Designing a minibinder against a DUF427 protein

The target is a DUF427 domain-containing protein from Actinomycetes, and the sequence used may cover just one domain. Its site consists largely of loops, with charged side chains beside small hydrophobic patches. The binder is a helical protein of 91 residues.

Target sequence: MDALRSHRHVRIELDDVLLAETECPVLLFETGLPTRYYIDRTDIDFSHLKPSPTQTICPYKGITSGYWSVEIGERLHPDLAWTYRHPTISVVEIAGMVAFYNEKLDIYVDQALLSRPSTHFG

Starting binder: HHHHHREERIVYYLFDQLEDVQEKFQQMMANNAGVEEYIKLIKLIEYLIKENERLLRRYNDYRIRMILRRLYRVLRKAERQLRRRRRRRPQ

Co-folded model of the target and the binder:
């Protein structure tokens, strides 16, 4: 498991609505998972994000400190984003940043739309 | 040991302060805040940067360096917004 600071341009959309855009993501590479793009909170449009009480535990990253659903118009997409405020030391670079499920929304890296991966998350 | 436990508490509080500032910035963006609000936020961020720099010299903790990078990022964003708001002024 490896967390890398990057200067790639990352844009995250759902239903053609911009949720986040950054030029300094942290890329998290985990065996058996798609690359997750962690985004600084100041690069996220929280007006579409609704706090959720969901919490998950990863033995390698720690306990999530927050989850958000995404609301667009009258549609609510449950639990699409998460954060680790105090992750394990091995991935401290992601602390307080927000990641989105690649499986359930559109991620553009350097303007190229990524294929949505197939995982048990979605 | 008290020193190690105190260091962990300090790092947690510094993350809290960073998140409070990031949230305040987001609220100000959403509410189209004015010049005076951005000046106040910038002064708070500058104070937090100095506090984090002092604590980094004492503890040399990687998490404090990371918090500093993020404080500088929100500072730059707030300064851009302050400049943008000043250019909007008539006269």
């Amino acid at each position: 498991m490896d967390a890398l600071r990057s200067h790639r341009h990352v844009r995250i959309e759902l239903d053609d609505v911009l949720l986040a855009e950054t030029e300094c993501p942290v890329l998290l590479f985990e065996t058996g998972l798609p690359t997750r793009y962690y985004i600084d909170r100041t690069d996220i449009d929280f007006s579409h994000l609704k706090p959720s009480p969901t919490q998950t535990i990863c033995p390698y990253k720690g306990i999530t400190s927050g989850y958000w659903s995404v609301e667009i118009g009258e549609r609510l997409h449950p639990d699409l984003a998460w954060t680790y405020r105090h992750p394990t030391i091995s991935v401290v670079e992601i602390a307080g940043m927000v990641a989105f499920y690649n499986e359930k929304l559109d991620i553009y890296v350097d303007q190229a739309l990524l294929s949505r991966p197939s995982t048990h998350f979605g | 040991h008290h020193h190690h436990h105190r260091e962990e508490r300090i790092v947690y509080y510094l993350f809290d302060q960073l998140e409070d500032v990031q949230e305040k910035f987001q609220q100000m963006m959403a509410n189209n805040a004015g010049v005076e609000e951005y000046i106040k936020l910038i002064k708070l961020i500058e104070y937090l940067i100095k506090e984090n720099e002092r604590l980094l010299r004492r503890y040399n903790d990687y998490r404090i360096r990371m918090i500093l990078r993020r404080l500088y990022r929100v500072l730059r964003k707030a300064e851009r917004q302050l400049r943008r708001r000043r250019r909007r002024r008539p006269q």

At the start, the binder's first helix lies along target residues R41, T42, R85, H86 and A95. Its third helix runs from the target's V92, E93 and M97 to D40, T42 and D43. Nothing here is measured in the laboratory: all structures and outcomes are computational predictions. Each candidate is made from, and compared with, the best design so far.

The first candidate carries E19->Q in the first helix and is expected to be a much stronger binder. The glutamate forms salt bridges with target R41 and R85. Glutamine gives these up, hydrogen bonds to the backbone of R85 and rests against target G96. Its amide can donate a hydrogen bond, which a carboxylate cannot, and this may suit the loop better than a charge does. This becomes the best design so far.

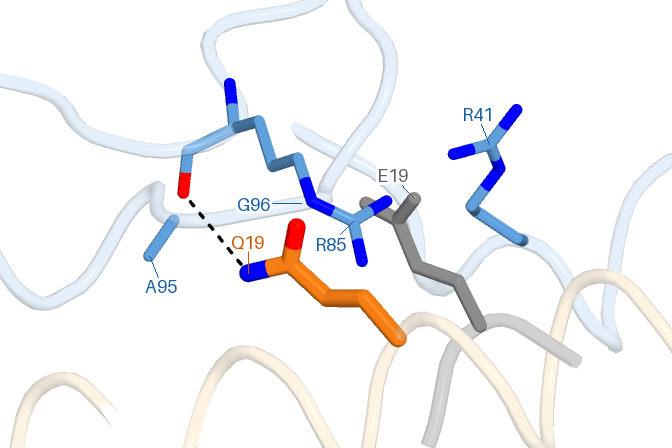
E19->Q near target R41, R85, A95 and G96, with the old side chain gray, the new one orange and target residues blue. In every panel, a dashed line is a polar contact in that particular model; the text counts only contacts that most of the models share.

Combining Q19->E, R70->K and K77->R gives a predicted loss. Position 19 trades its backbone bond for the old salt bridges. In the third helix, binder R70 bonds to the backbone of target E93 and A95 and lies against M97, whereas lysine keeps only the A95 bond. R77 retains the salt bridge to target D43. The loss cannot be assigned to any one substitution, and Q19, R70 and K77 stay.

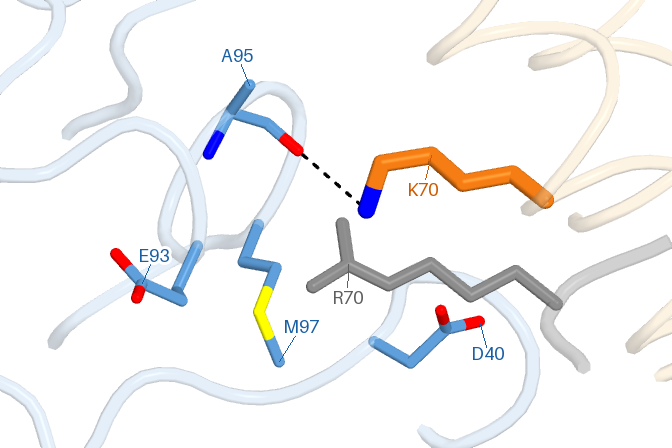
R70->K with target D40, E93, A95 and M97.

With Y62->F and R73->K, predicted binding is essentially unchanged. Binder F62 sits against target V92, which the tyrosine only grazes. K73 loses arginine's salt bridge to target D40 but keeps the one to D43. The changes may be harmless or may cancel, and neither is adopted.

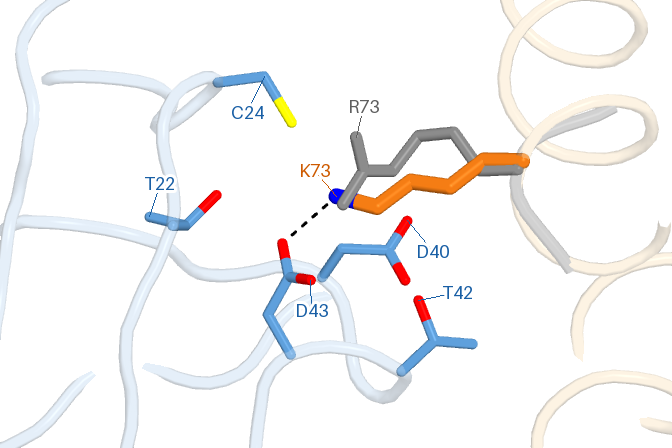
R73->K among target C24, D40, T42 and D43.

The pair F15->D and D20->E is predicted to destabilize the complex severely. Binder F15 covers target V92 and A95, while aspartate leaves them and merely brushes R85. E20 loses the salt bridge that D20 makes with target R85. Uncovering a hydrophobic patch is a plausible cause, though the two effects are not separated. Both are dropped.

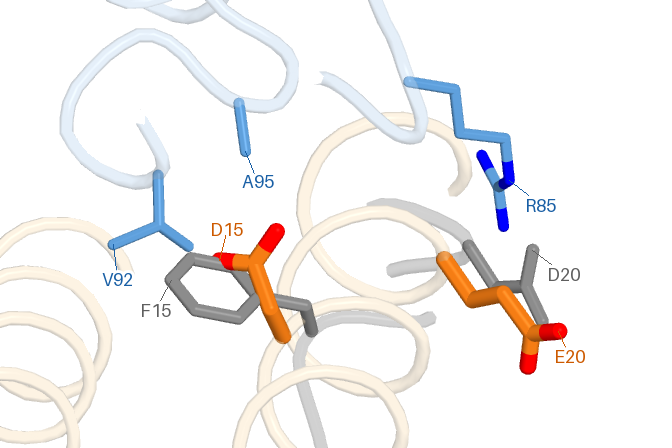
F15->D and D20->E with target R85, V92 and A95.

For Y12->E, the predicted effect is negative. The tyrosine lies against target H86. Glutamate instead hydrogen bonds to H86 and pairs with target R85, while binder D16 loses its hydrogen bonds to both and F15 leaves target V92. The new polar contacts apparently do not repay these losses, so Y12 stays.

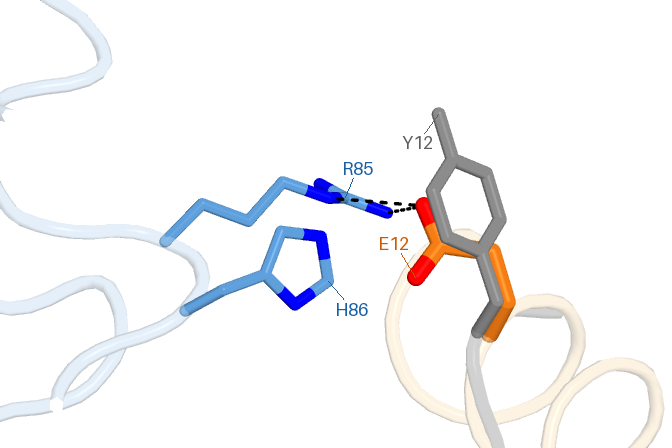
Y12->E beside target R85 and H86, with the old binder laid onto the new pose.

On its own, K77->R is expected to make a much weaker binder. Arginine preserves lysine's contacts, including the bond to the backbone of target T42 and the salt bridge to D43, and adds a hydrogen bond to T42. Farther away, the backbone of binder D16 loses a bond to target R85. The contacts do not explain so large a drop. Lysine is retained.

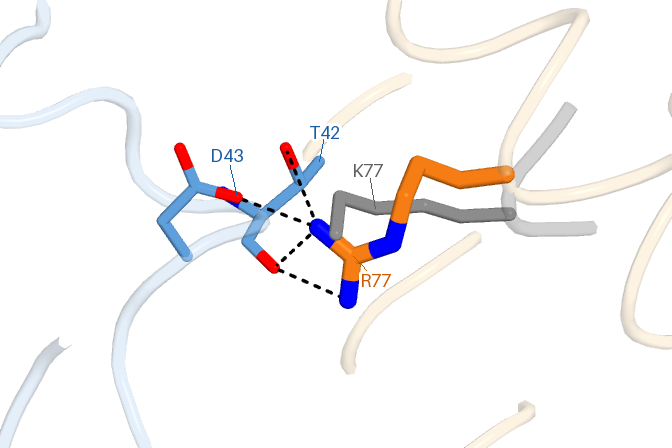
K77->R next to target T42 and D43.

Y12->H brings a predicted loss. Histidine still lies against target H86 and adds a hydrogen bond to it, although the bond from binder D16's backbone to target R85 disappears. A ring alone seems insufficient here, and tyrosine's larger surface may matter. The substitution is discarded.

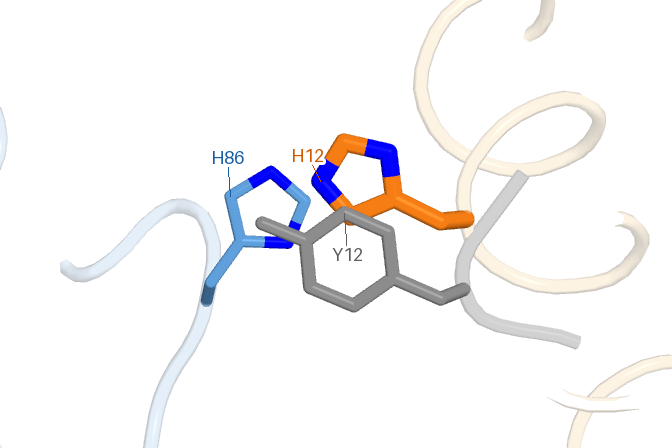
Y12->H beside target H86.

The candidate with E8->I, R63->M and V74->I is expected to be a weaker binder. Position 8 only skims target I89 before and after. M63 keeps arginine's contact with target V92 and extends to I89, and I74 meets target T42 as valine does. These contacts offer no clear reason for the decline, and none of the substitutions is kept.

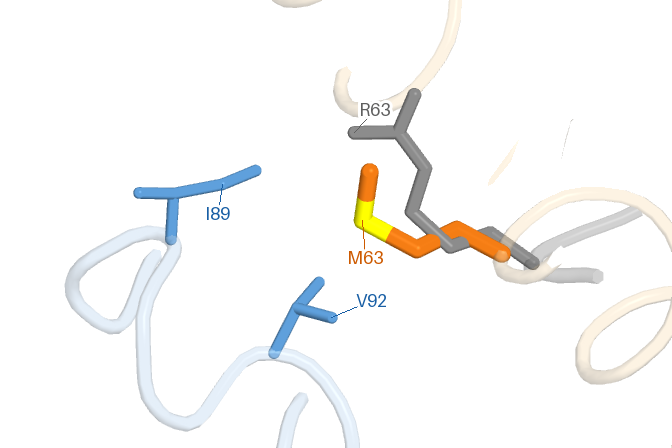
R63->M with target I89 and V92.

R70->H is predicted to destabilize the complex greatly. The model can no longer place the binder reliably, so no new contacts can be described. Histidine is shorter than arginine and mostly uncharged, and it probably cannot lie along target M97 while reaching the backbone carbonyls of E93 and A95. R70 stays.

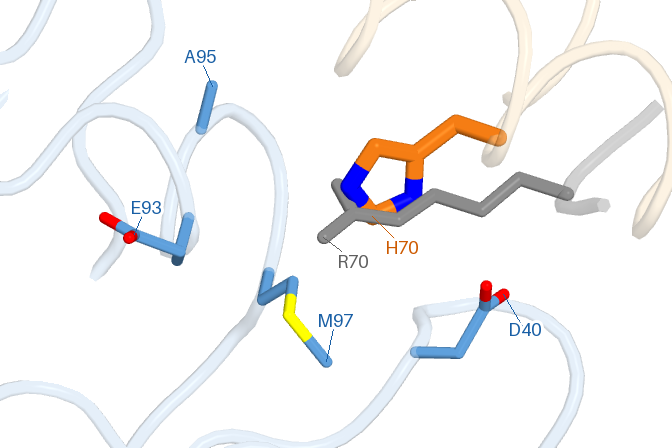
R70->H with target D40, E93, A95 and M97.

Together, E23->D, R63->E and R69->A produce a large predicted loss. Binder D23 keeps the salt bridges to target R41 and R85 but no longer nestles against R41. E63 still touches target V92. A69 removes a like-charge encounter with target R5, along with any lasting contact. Taking two positive charges from a helix facing acidic residues may be costly, but no cause is isolated. The candidate is set aside.

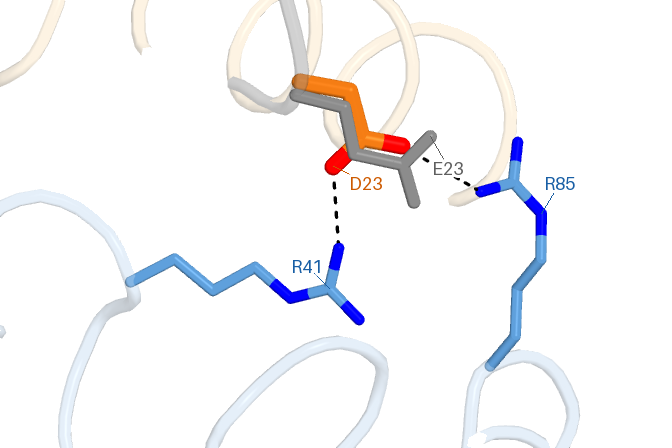
E23->D with target R41 and R85.

For R58->K with M66->I, the predicted effect is positive. Position 58, in the second helix, stays clear of the target, and I66 lies against target E93 as methionine does. Binder Q19 gains a hydrogen bond to target R85 and Q22 meets target T42, while D16's backbone bond to R85 is lost. A small adjustment in fit may be responsible, though neither substitution can be credited alone. Both enter the best design so far.

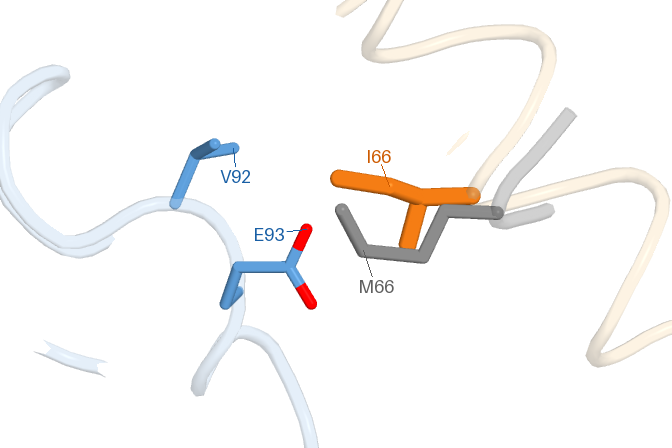
M66->I beside target V92 and E93.

A candidate bearing E8->I, F15->Q and Q19->N is expected to be a far weaker binder. I8 now rests on target I89. Q15 bonds to the backbone of target A95 but abandons V92. The shorter N19 loses glutamine's hydrogen bonds to target R85 and its contact with G96. This is consistent with a need for hydrophobic bulk at 15 or reach at 19, without proving either. None is carried forward.

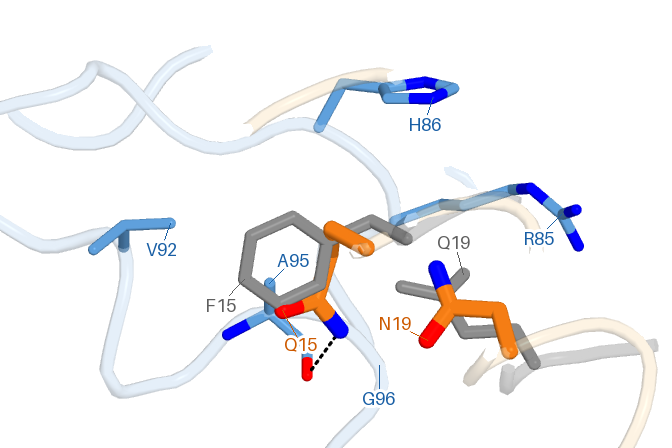
Q19->N and F15->Q with target R85, H86, V92, A95 and G96.

D16->Y leads to a steep predicted loss. The aspartate forms a salt bridge with target R85 and a hydrogen bond with H86, whereas tyrosine hardly reaches H86. The binder shifts, breaking the bond from its Q19 to the R85 backbone and the salt bridge from its D20 to R85. A small acid probably helps hold this helix against the loop, and D16 stays.

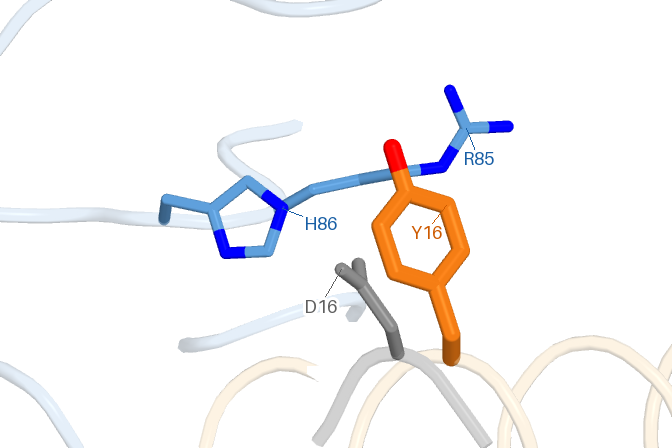
D16->Y with target R85 and H86.

Y12->I, I39->S and Y62->F together leave predicted binding about level. The binder adopts a different pose, in which position 12 has left target H86 and position 62 has left target V92. Position 39 makes no lasting contact either way. A tie in another pose says little about the original contacts, and the best design so far stands.

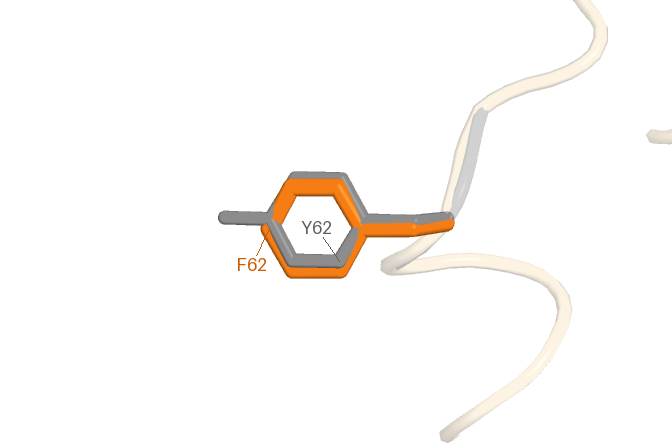
Y62->F with the old binder laid onto the new pose and no target residue near enough to draw.

With Y12->V, the design is expected to be a weaker binder. Valine still touches target H86, but binder Q19 loses its bond to the backbone of target R85 and its contact with G96, and binder E23 loses its salt bridge to R85. The smaller side chain may support the first helix less well, so tyrosine remains.

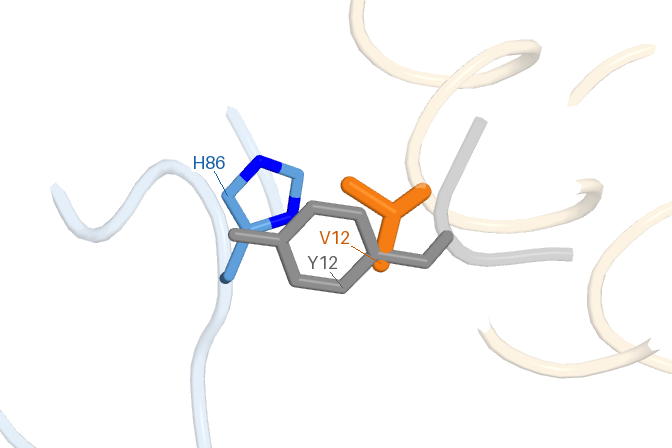
Y12->V beside target H86.

The combination of Q26->N, Y38->F and R73->H is predicted to stabilize the complex. N26 keeps the bond to the backbone of target R41 but leaves F46, and position 38 stays off the interface. H73 exchanges arginine's contact with target C24 and salt bridge to D43 for contact with D40 and a hydrogen bond to D43. Binder Q19 and Q22 settle against target R41, and Y62 bonds to target E93. Meanwhile, binder Q19 loses its bond to the target's R85 backbone, F15 leaves target V92, and D16 loses its bond to target H86. The gain belongs to the set, which joins the best design so far.

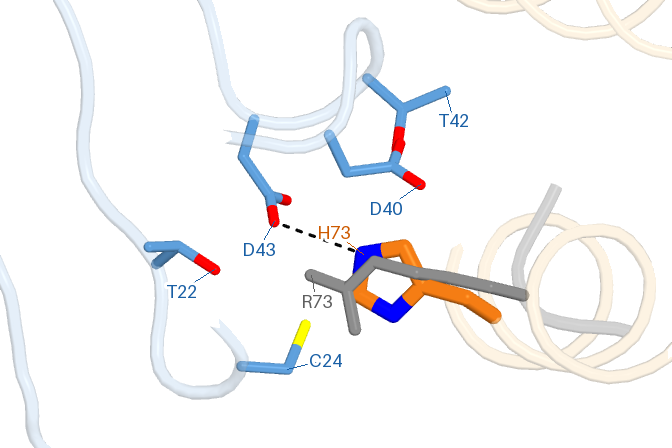
R73->H among target C24, D40, T42 and D43.

For Y12->P, Q19->V and F25->Y, the predicted effect is negative. The pose changes, and these positions lose their contacts with target H86, R41 and T42, respectively. Proline and valine are both less favorable in a helix than the residues they replace, which may contribute. The candidate is not kept.

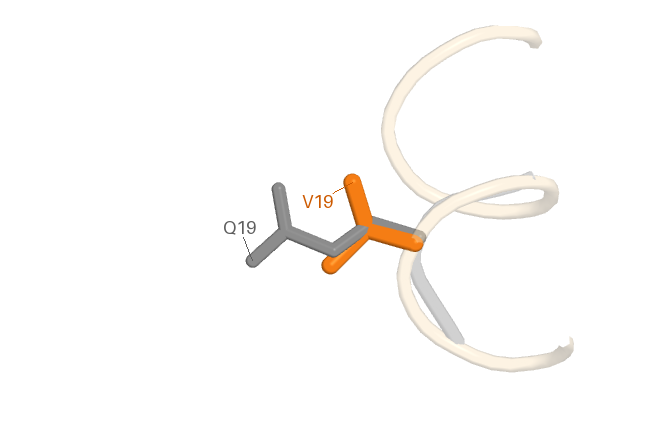
Q19->V with the old binder laid onto the new pose and no target residue within drawing range.

F25->L, R69->P and V74->I make no appreciable difference to predicted binding. The binder again sits differently. Positions 25 and 74 leave target T42, and proline gives up arginine's salt bridge to target E93 and its proximity to R5. The lost contacts do not explain the tie, and the substitutions are not adopted.

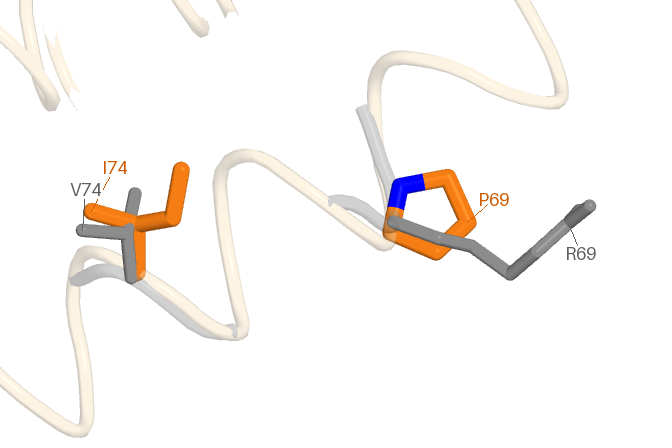
R69->P and V74->I with the old binder laid onto the new pose and no target residue close enough to show.

The best design overall carries E19->Q, Q26->N, Y38->F, R58->K, M66->I and R73->H. It is expected to be a much stronger binder than the starting design, and its interface is modelled with confidence.

Final binder: HHHHHREERIVYYLFDQLQDVQEKFNQMMANNAGVEEFIKLIKLIEYLIKENERLLRKYNDYRIRIILRRLYHVLRKAERQLRRRRRRRPQ

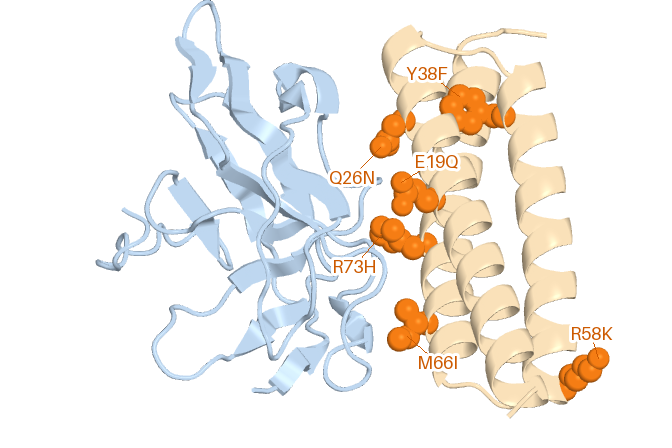
The final complex, with the target pale blue, the binder pale orange and side chains that differ from the start as orange spheres.

On the binder's first helix, the predictions favor tyrosine at 12 against target H86, aspartate at 16 paired with target R85, and glutamine over glutamate at 19, near target R41 and R85. Phenylalanine at 15, over target A95, also appears useful, although it is only ever replaced alongside other residues.

On the third helix, they favor arginine at 70 to engage the target backbone at E93 and A95, and lysine at 77 for target T42 and D43. Binder Y62, R63 and I66 cover target V92. N26 and H73 supply hydrogen bonds to the target's R41 backbone and D43, but these two and I66 are supported only as parts of groups.

The predictions argue against glutamate, histidine or valine at binder position 12, tyrosine at 16, histidine at 70 and arginine at 77. They also caution against adding a salt bridge or hydrogen bond for its own sake, since several candidates gain one and are still expected to bind more weakly.